Engineer: What makes this site hard to bind? The target is the PqqD family peptide modification chaperone from Terriglobus albidus.

Analyst: It asks for three chemistries at once. A greasy patch sits in the middle, acidic residues lie along one side, and a pair of arginines waits on the other. A binder has to bury the first while answering both kinds of charge. Everything we discuss, structures and outcomes alike, is what a structure prediction model expects; none of it has been measured, and real binding may differ.

Engineer: Here are the sequences, with each chain numbered straight through from its first residue.
Target: MFSAEGGSMSSDSMSPDSMSPDSMTPDSIPQMTPGYRLHPTQDVVLIPEGVLELSGPSRDILLEVDGRRTVREIVHNLAAKYEGADENEMLDDVVALLGRLAERGVLQG
Starting VH and VL: VH: EVQLQQSGPELEKPGASVKISCKASGYTFTWYATNWVKQSNGKSLEWIGNIFVGNGNTSYNQKFKGRATLTVDKSSSTAYMQLKSLTSEDSAVYYCARNPSLSQSGLYWGQGTTLTVSS VL: DIQMTQSPASLSASVGETVTITCRASKNINDDLAWYQQKQGKSPQLLVYNADNLEEGVPSRFSGSGSGTQFSLKINSLQPEDFGSYYCQHDFSIPLTFGGGTKLEIK

A model of the two together, with the target as the first chain:
Amino acid sequence: MFSAEGGSMSSDSMSPDSMSPDSMTPDSIPQMTPGYRLHPTQDVVLIPEGVLELSGPSRDILLEVDGRRTVREIVHNLAAKYEGADENEMLDDVVALLGRLAERGVLQG
Amino acid sequence: EVQLQQSGPELEKPGASVKISCKASGYTFTWYATNWVKQSNGKSLEWIGNIFVGNGNTSYNQKFKGRATLTVDKSSSTAYMQLKSLTSEDSAVYYCARNPSLSQSGLYWGQGTTLTVSS
Amino acid sequence: DIQMTQSPASLSASVGETVTITCRASKNINDDLAWYQQKQGKSPQLLVYNADNLEEGVPSRFSGSGSGTQFSLKINSLQPEDFGSYYCQHDFSIPLTFGGGTKLEIK
Repeated sequence: MFSAEGGSMSSDSMSPDSMSPDSMTPDSIPQMTPGYRLHPTQDVVLIPEGVLELSGPSRDILLEVDGRRTVREIVHNLAAKYEGADENEMLDDVVALLGRLAERGVLQG
Repeated sequence: EVQLQQSGPELEKPGASVKISCKASGYTFTWYATNWVKQSNGKSLEWIGNIFVGNGNTSYNQKFKGRATLTVDKSSSTAYMQLKSLTSEDSAVYYCARNPSLSQSGLYWGQGTTLTVSS
Repeated sequence: DIQMTQSPASLSASVGETVTITCRASKNINDDLAWYQQKQGKSPQLLVYNADNLEEGVPSRFSGSGSGTQFSLKINSLQPEDFGSYYCQHDFSIPLTFGGGTKLEIK
């Protein structure tokens, strides 16, 4: 669940070094788009036109995004934080979430 | 299967408090938010607030802030909504609900709990 | 708060007809819109998520469309079980808000 203030988001953030936003997979290695950064304490991403609000575990997920680990590795690390975690359920959710963020230009991977 | 089983009907007097429960099963309770929604007169739907179970963070519709309190018991996978200082305008059906996933809009709903407030 | 203006408030139609219900958001909500069906005495049931994605198990005669501020739910070839109330809802930001509902009645 995401919100943004300001102008429209674009999905044309593909570059020679990045995967298509629509192809996020468990083996993708996501990273934040340059100029986008996670607020140090609040559930928002700082974007050029303002803020993008985050909900649920989205901040925890984005804290793990570093351009070095796969989505699968990120989910494995997150599972320890959520009592009763089902890693397959989490993996499906995180892949879908990161895919939508990539479509909005927040991530590259 | 995702299931949200709510406590039974409540009858209360003005000025009282009520606590409605919502037992979750079939999913990782701590991974999702639990939302609460009021339906008045069988039609009007109003979001009361939610609680993200994993960290206990709450958000409230300003209309209900100060009167509604959302809590969870992780060990029993149960969410609670307490509503205090009841008036006849609080007579409604109250639902708990959770998001289908992190990336999808919408809600999966419990069966509802009818609250009647009358003098 | 984002207002969701749903129309029409009520609608009478015959089995086999096609109907369209609309929902307008007071500001851009991208595709963060859901549609629900609520039959009398029951809780709302998710029909459409992210504006145009059909929830699993929902008949293909239902479809959603739109983005930004204008959204529609279309029901082709109306069946007896389709009568009830329909709601749109956004979850673009808090508070979540709902349309006023559309009561669909058999003619």

Engineer: How does the starting design sit on the target?

Analyst: In the model, VH Trp31 covers the greasy patch: target Pro57, Ile61, Tyr82, Met90 and Val94. VH Phe52 lies over Gly56, Pro57 and Tyr82, and VH Leu102 over Pro57, Asp93 and Leu97. VH Thr28 and Tyr32 hydrogen-bond on the acidic side, while VL Asp31 and Asp32 form salt bridges with the arginines, Arg100 and Arg104.

Engineer: The first candidate is F92D + S93D in VL, two acids in CDR-L3. What happens?

Analyst: It is predicted to bind about the same, so the working design stays. VL Phe92 had no lasting contact and Ser93 only grazed target Glu53; neither aspartate finds a partner. The likely reason is that acids have little to gain beside an acidic residue. The pose also shifts, and VH Phe52 loses Pro57 and Tyr82.

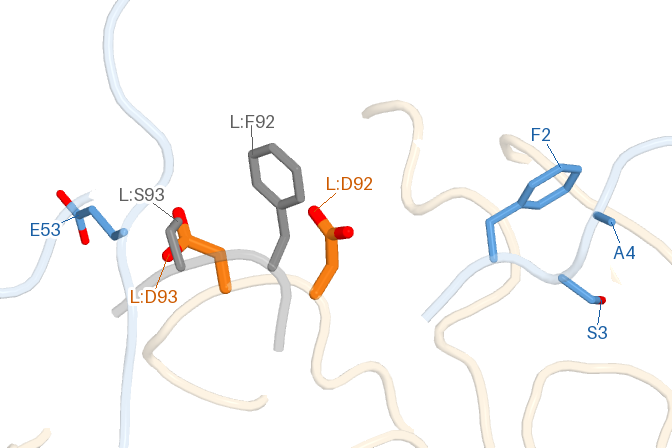
VL F92D + S93D near target Phe2, Ser3, Ala4 and Glu53, with the old side chains gray, the new ones orange and the target's residues blue. Only one of the repeated predictions is pictured each time, with dashes for its possible hydrogen bonds; the text counts only contacts that most of the models share.

Engineer: Next, L102T + S103Y in CDR-H3 of VH, together with D31L in VL.

Analyst: This candidate is predicted to bind far worse and is dropped. Before the edits, VH Leu102 covered Pro57, Asp93 and Leu97, VH Ser103 touched Ala96 and Arg100, and VL Asp31 paired with Arg100. The model places none of the three replacements reliably, so new contacts can't be compared. Losing a greasy side chain and a negative charge together plausibly hurts, but the shares can't be separated.

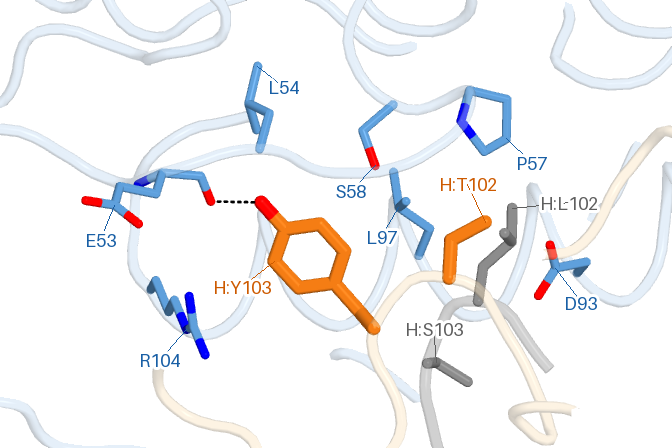
VH L102T + S103Y, with target Glu53, Leu54, Pro57, Ser58, Asp93, Leu97 and Arg104.

Engineer: Now a single edit in CDR-H1: T28S in VH.

Analyst: It is predicted to bind better, and it becomes the working design. Thr28 already hydrogen-bonded to the backbone of target Asp86 and to Glu89. Ser28 keeps both, adds a hydrogen bond from its own backbone to Glu89, and rests against Ala85. Serine is smaller than threonine, which may let the loop settle closer. The gain comes even though VH Phe52 loses its contacts with Pro57 and Tyr82.

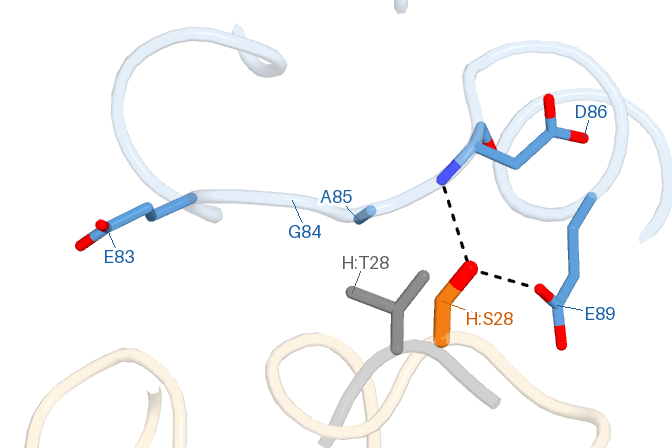
VH T28S beside target Glu83, Gly84, Ala85, Asp86 and Glu89.

Engineer: On that design, S103A + Q104K in CDR-H3 of VH?

Analyst: Predicted to bind better, so both edits are carried forward. Ala103 repeats what Ser103 did: contact with target Ala96 and a backbone hydrogen bond to Arg100. Neither Gln104 nor Lys104 holds a target contact. The direct contacts therefore don't explain the gain. The pose shifts, returning VH Phe52 to Pro57 and bringing VL Asp91 against Met1, but neither edit can be credited alone.

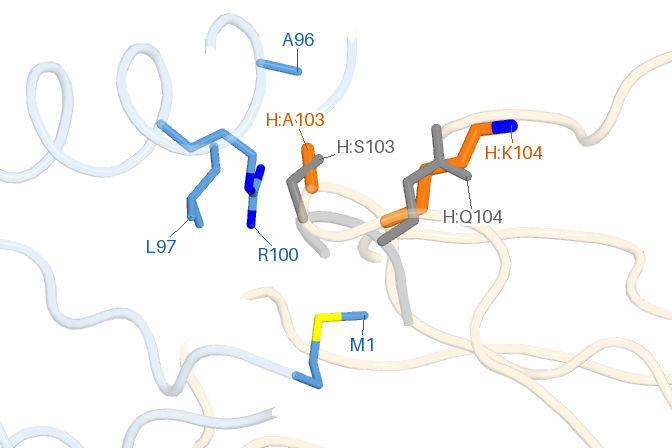
VH S103A + Q104K, with target Met1, Ala96, Leu97 and Arg100.

Engineer: What about F52G in CDR-H2 plus G106D in CDR-H3, both in VH?

Analyst: This one is predicted to bind worse, and the working design stands. Phe52 was covering Gly56, Pro57 and Tyr82; Gly52 has no side chain to do so and holds nothing. Position 106 is without a target contact before and after. The lost coverage is a reasonable suspect, though the aspartate's effect isn't isolated.

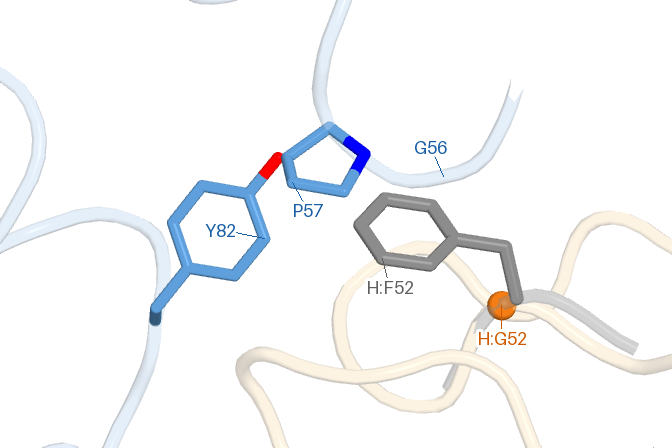
VH F52G at target Gly56, Pro57 and Tyr82.

Engineer: Then S28T, restoring the original residue in VH, with S105P in CDR-H3.

Analyst: Predicted to bind far worse, so it is set aside. Thr28 keeps its bonds to the backbone of Asp86 and to Glu89, but loses the backbone bond to Glu89 and the contact with Ala85. Position 105 touches nothing either way. Meanwhile the pose moves and VL Asp31 loses its salt bridges to Arg100 and Arg104. Proline is rigid and may disturb the loop, but the pair can't be untangled.

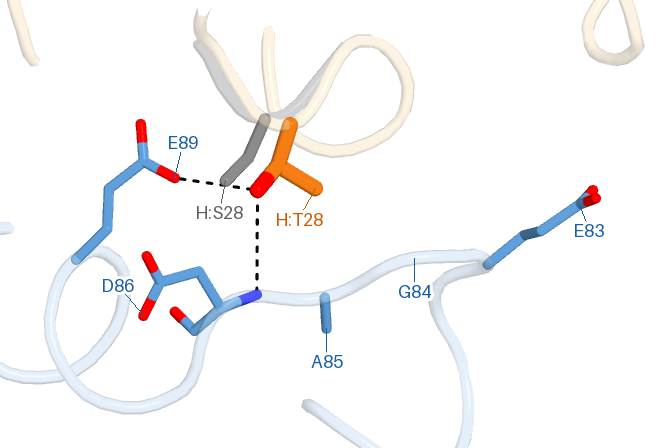
VH S28T near target Glu83, Gly84, Ala85, Asp86 and Glu89.

Engineer: A triple: F52N + N57K in CDR-H2 of VH, and I94T in CDR-L3 of VL.

Analyst: It is predicted to bind better and becomes the working design. Asn52 gives up Phe52's contacts with Pro57 and Tyr82, but its side chain hydrogen-bonds to the backbone of Gly56. Lys57, where Asn57 had no contact, forms a salt bridge with Asp43. In VL, Thr94 keeps the backbone hydrogen bond to Glu53 that Ile94 made and adds one from its side chain. New polar and charged partners probably outweigh the lost greasy contact, with no telling which edit matters most.

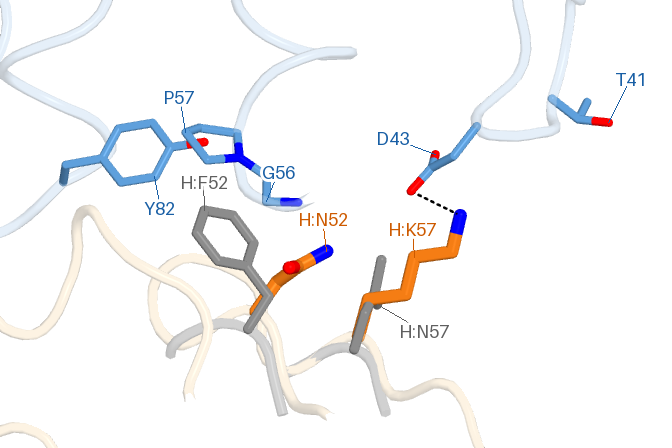
VH F52N + N57K, with target Thr41, Asp43, Gly56, Pro57 and Tyr82.

Engineer: With those in place, T30I + L102G in VH and D32E in VL?

Analyst: Far worse, by the prediction, and not kept. Ile30 still touches Tyr82 and reaches Ala85, but Thr30's hydrogen bond to the backbone of Glu83 is gone. Gly102 has little more than a brush with Asp93 and Leu97 where Leu102 had real cover, including Pro57. VL Glu32 keeps Arg104 and loses Arg100. Each change costs something, and the candidate doesn't show which costs most.

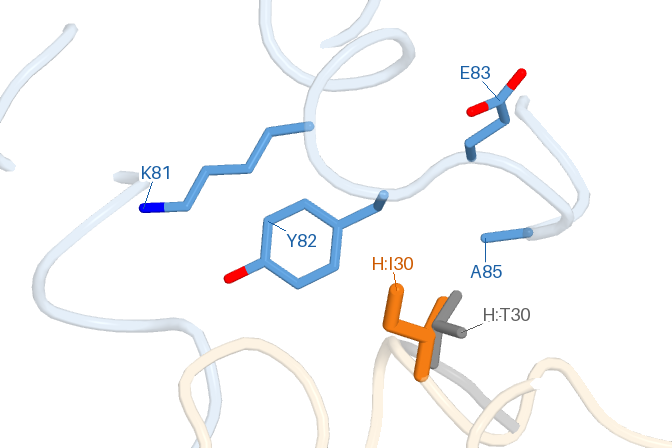
VH T30I, with target Lys81, Tyr82, Glu83 and Ala85.

Engineer: Another triple: S28T + A103Y in VH, N50H in VL.

Analyst: It is predicted to bind far worse, so the working design is unchanged. Thr28 again lacks the backbone bond to Glu89 and the Ala85 contact. Tyr103 still meets Ala96 but loses Arg100, including the backbone hydrogen bond that Ala103 made. VL His50 does gain contact with Arg100, where Asn50 was marginal. Tyrosine's bulk may crowd a spot that held a small residue, though three edits share the blame.

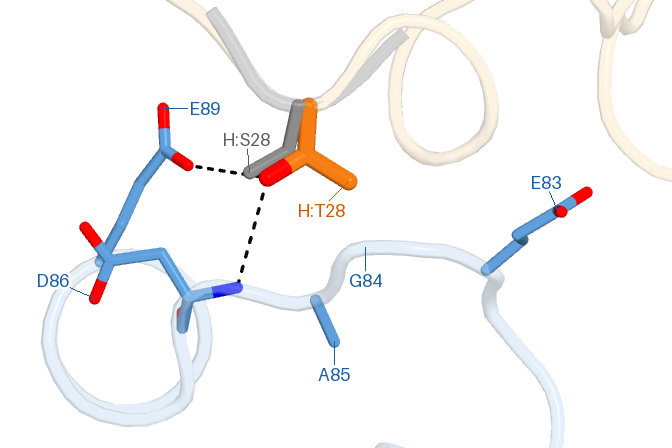
VH S28T at target Glu83, Gly84, Ala85, Asp86 and Glu89.

Engineer: Three in VH: Y27F in CDR-H1, with S101G + L102F in CDR-H3.

Analyst: Predicted to bind worse, and dropped. Phe102 covers the same Pro57, Asp93 and Leu97 as Leu102. Phe27 and Gly101 keep the same faint contacts with Glu89 and Asp93 as the residues they replace. Elsewhere, contact with Asp93 passes from VH Tyr32 to Trp31. These contacts don't account for the decline.

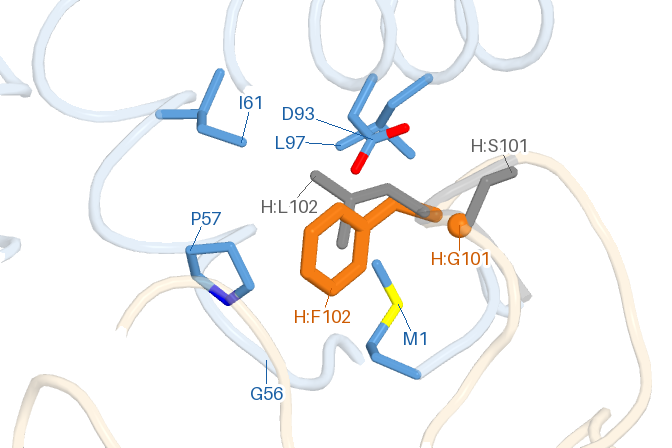
VH L102F + S101G, with target Met1, Gly56, Pro57, Ile61, Asp93 and Leu97.

Engineer: Y32N in CDR-H1 of VH, plus F92N in VL?

Analyst: About the same, on the prediction, so the working design stays. That is surprising: Tyr32 lies against Glu89 and Asp93 and hydrogen-bonds to both, while Asn32 keeps only a slight touch on Glu89. VL Phe92 and Asn92 are both marginal, with Asn92 near Glu53 alone. The contacts don't explain how so much can be lost at so little cost.

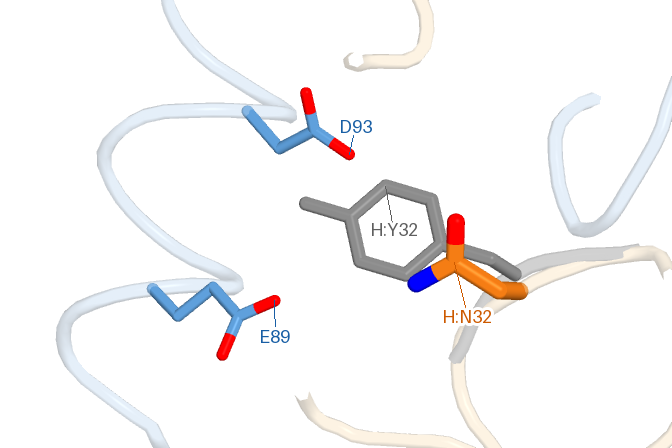
VH Y32N beside target Glu89 and Asp93.

Engineer: W31Y + N52L in VH, with N30G in VL.

Analyst: This candidate is predicted to bind worse and isn't carried forward. Tyr31 keeps most of Trp31's contacts, including the hydrogen bond to Asp93, but loses Val94. Leu52 still touches Gly56 without the hydrogen bond to its backbone, as expected of a side chain with no polar group. VL Gly30 drops a slight contact with Arg104, and VH Tyr32 loses Asp93. The edits aren't separated.

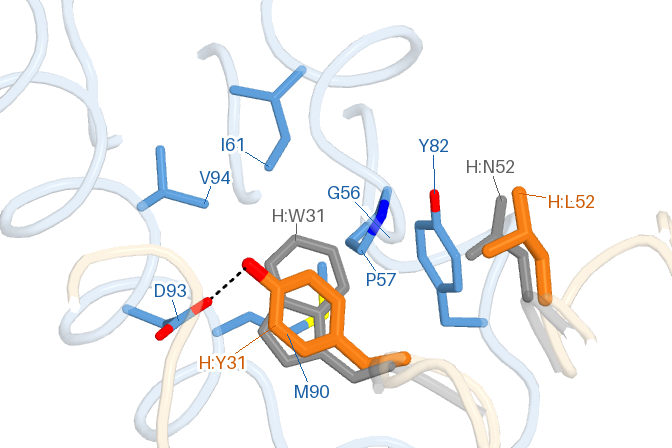
VH W31Y + N52L, with target Gly56, Pro57, Ile61, Tyr82, Met90, Asp93 and Val94.

Engineer: A single edit in VL: D31N.

Analyst: It is predicted to bind about the same, so the aspartate remains. Asp31's salt bridges with Arg100 and Arg104 become hydrogen bonds from Asn31 to the same two arginines. Keeping a polar partner for both probably makes up for the lost charge.

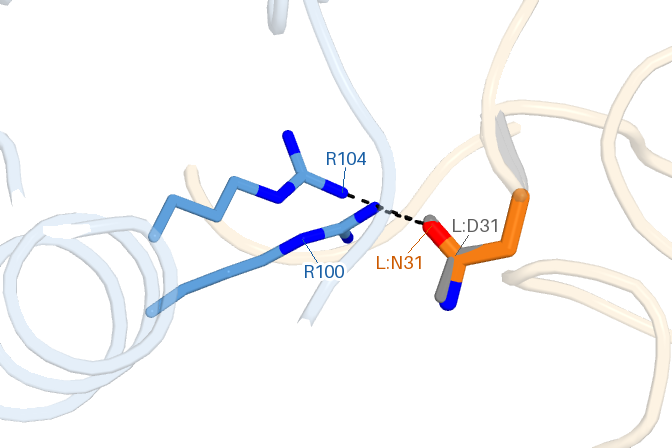
VL D31N at target Arg100 and Arg104, with the old binder laid onto the new pose.

Engineer: And W31V + N52H in VH?

Analyst: Predicted to bind far worse; the working design stays. Val31 reaches only Tyr82, leaving Pro57, Ile61, Met90, Val94 and the bond to Asp93 behind. His52 keeps the hydrogen bond to the backbone of Gly56 and adds contact with Ser55. Valine is probably too small to cover the patch, though the histidine is not cleared.

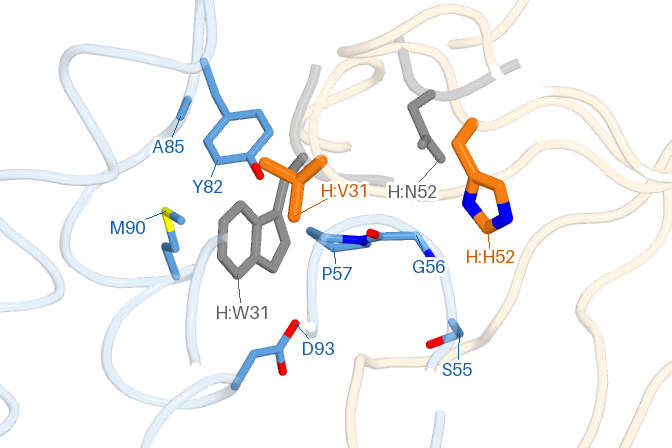
VH W31V + N52H, with target Ser55, Gly56, Pro57, Tyr82, Ala85, Met90 and Asp93.

Engineer: S28T + W31Y, both in CDR-H1 of VH.

Analyst: Far worse again in the prediction, and not adopted. Thr28 now bonds to the backbone of Gly84 instead of Asp86 and loses Glu89, though it touches Ala85. Tyr31 misses Ile61 and Val94 and has no hydrogen bond to Asp93. The pose shifts, and VH Tyr32 loses Glu89 too. The smaller aromatic ring plausibly covers less, but the two edits act together.

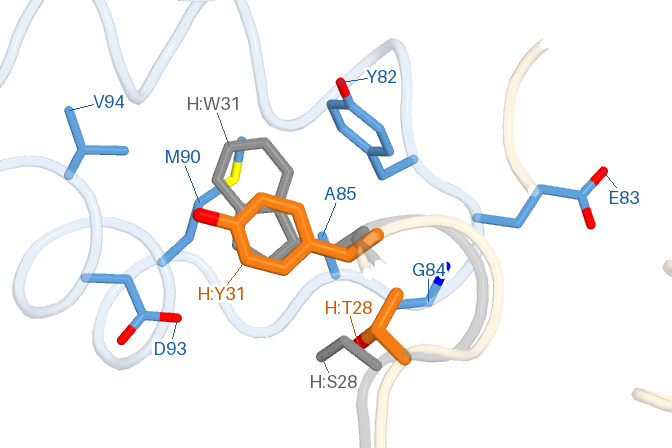
VH W31Y + S28T, with target Tyr82, Glu83, Gly84, Ala85, Met90, Asp93 and Val94.

Engineer: Which design finishes best?

Analyst: The one carrying T28S, F52N, N57K, S103A and Q104K in VH and I94T in VL. It is predicted to bind far better than the start.
Final VH and VL: VH: EVQLQQSGPELEKPGASVKISCKASGYSFTWYATNWVKQSNGKSLEWIGNINVGNGKTSYNQKFKGRATLTVDKSSSTAYMQLKSLTSEDSAVYYCARNPSLAKSGLYWGQGTTLTVSS VL: DIQMTQSPASLSASVGETVTITCRASKNINDDLAWYQQKQGKSPQLLVYNADNLEEGVPSRFSGSGSGTQFSLKINSLQPEDFGSYYCQHDFSTPLTFGGGTKLEIK

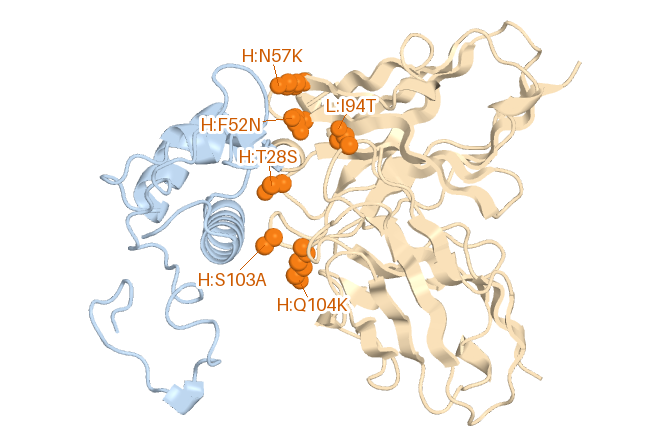
The whole final complex, target pale blue and binder pale orange, with the side chains that differ from the start as orange spheres.

Engineer: So what does this target want from a binder?

Analyst: The predictions favor a large aromatic at VH 31, ideally tryptophan, over Pro57, Ile61, Tyr82, Met90 and Val94; tyrosine and valine both came in losing pairs or triples. They favor serine at VH 28, the clearest lesson because that edit was tested alone. At VH 102, leucine is the safe choice: threonine, glycine and phenylalanine all appeared in losing candidates, never alone. VH 103 seems to suit a small residue that keeps the backbone bond to Arg100, and tyrosine is best avoided there.

At VH 52, asparagine bonding to the Gly56 backbone looks good, but it arrived alongside Lys57, which answers Asp43, and VL Thr94, which answers Glu53. Facing Arg100 and Arg104, VL 31 should stay polar, as aspartate or asparagine, and aspartate at VL 32 reaches both arginines. VH 32 and VL 92 look more forgiving. Above all, avoid trading away cover on the greasy patch or leaving the arginines without polar partners.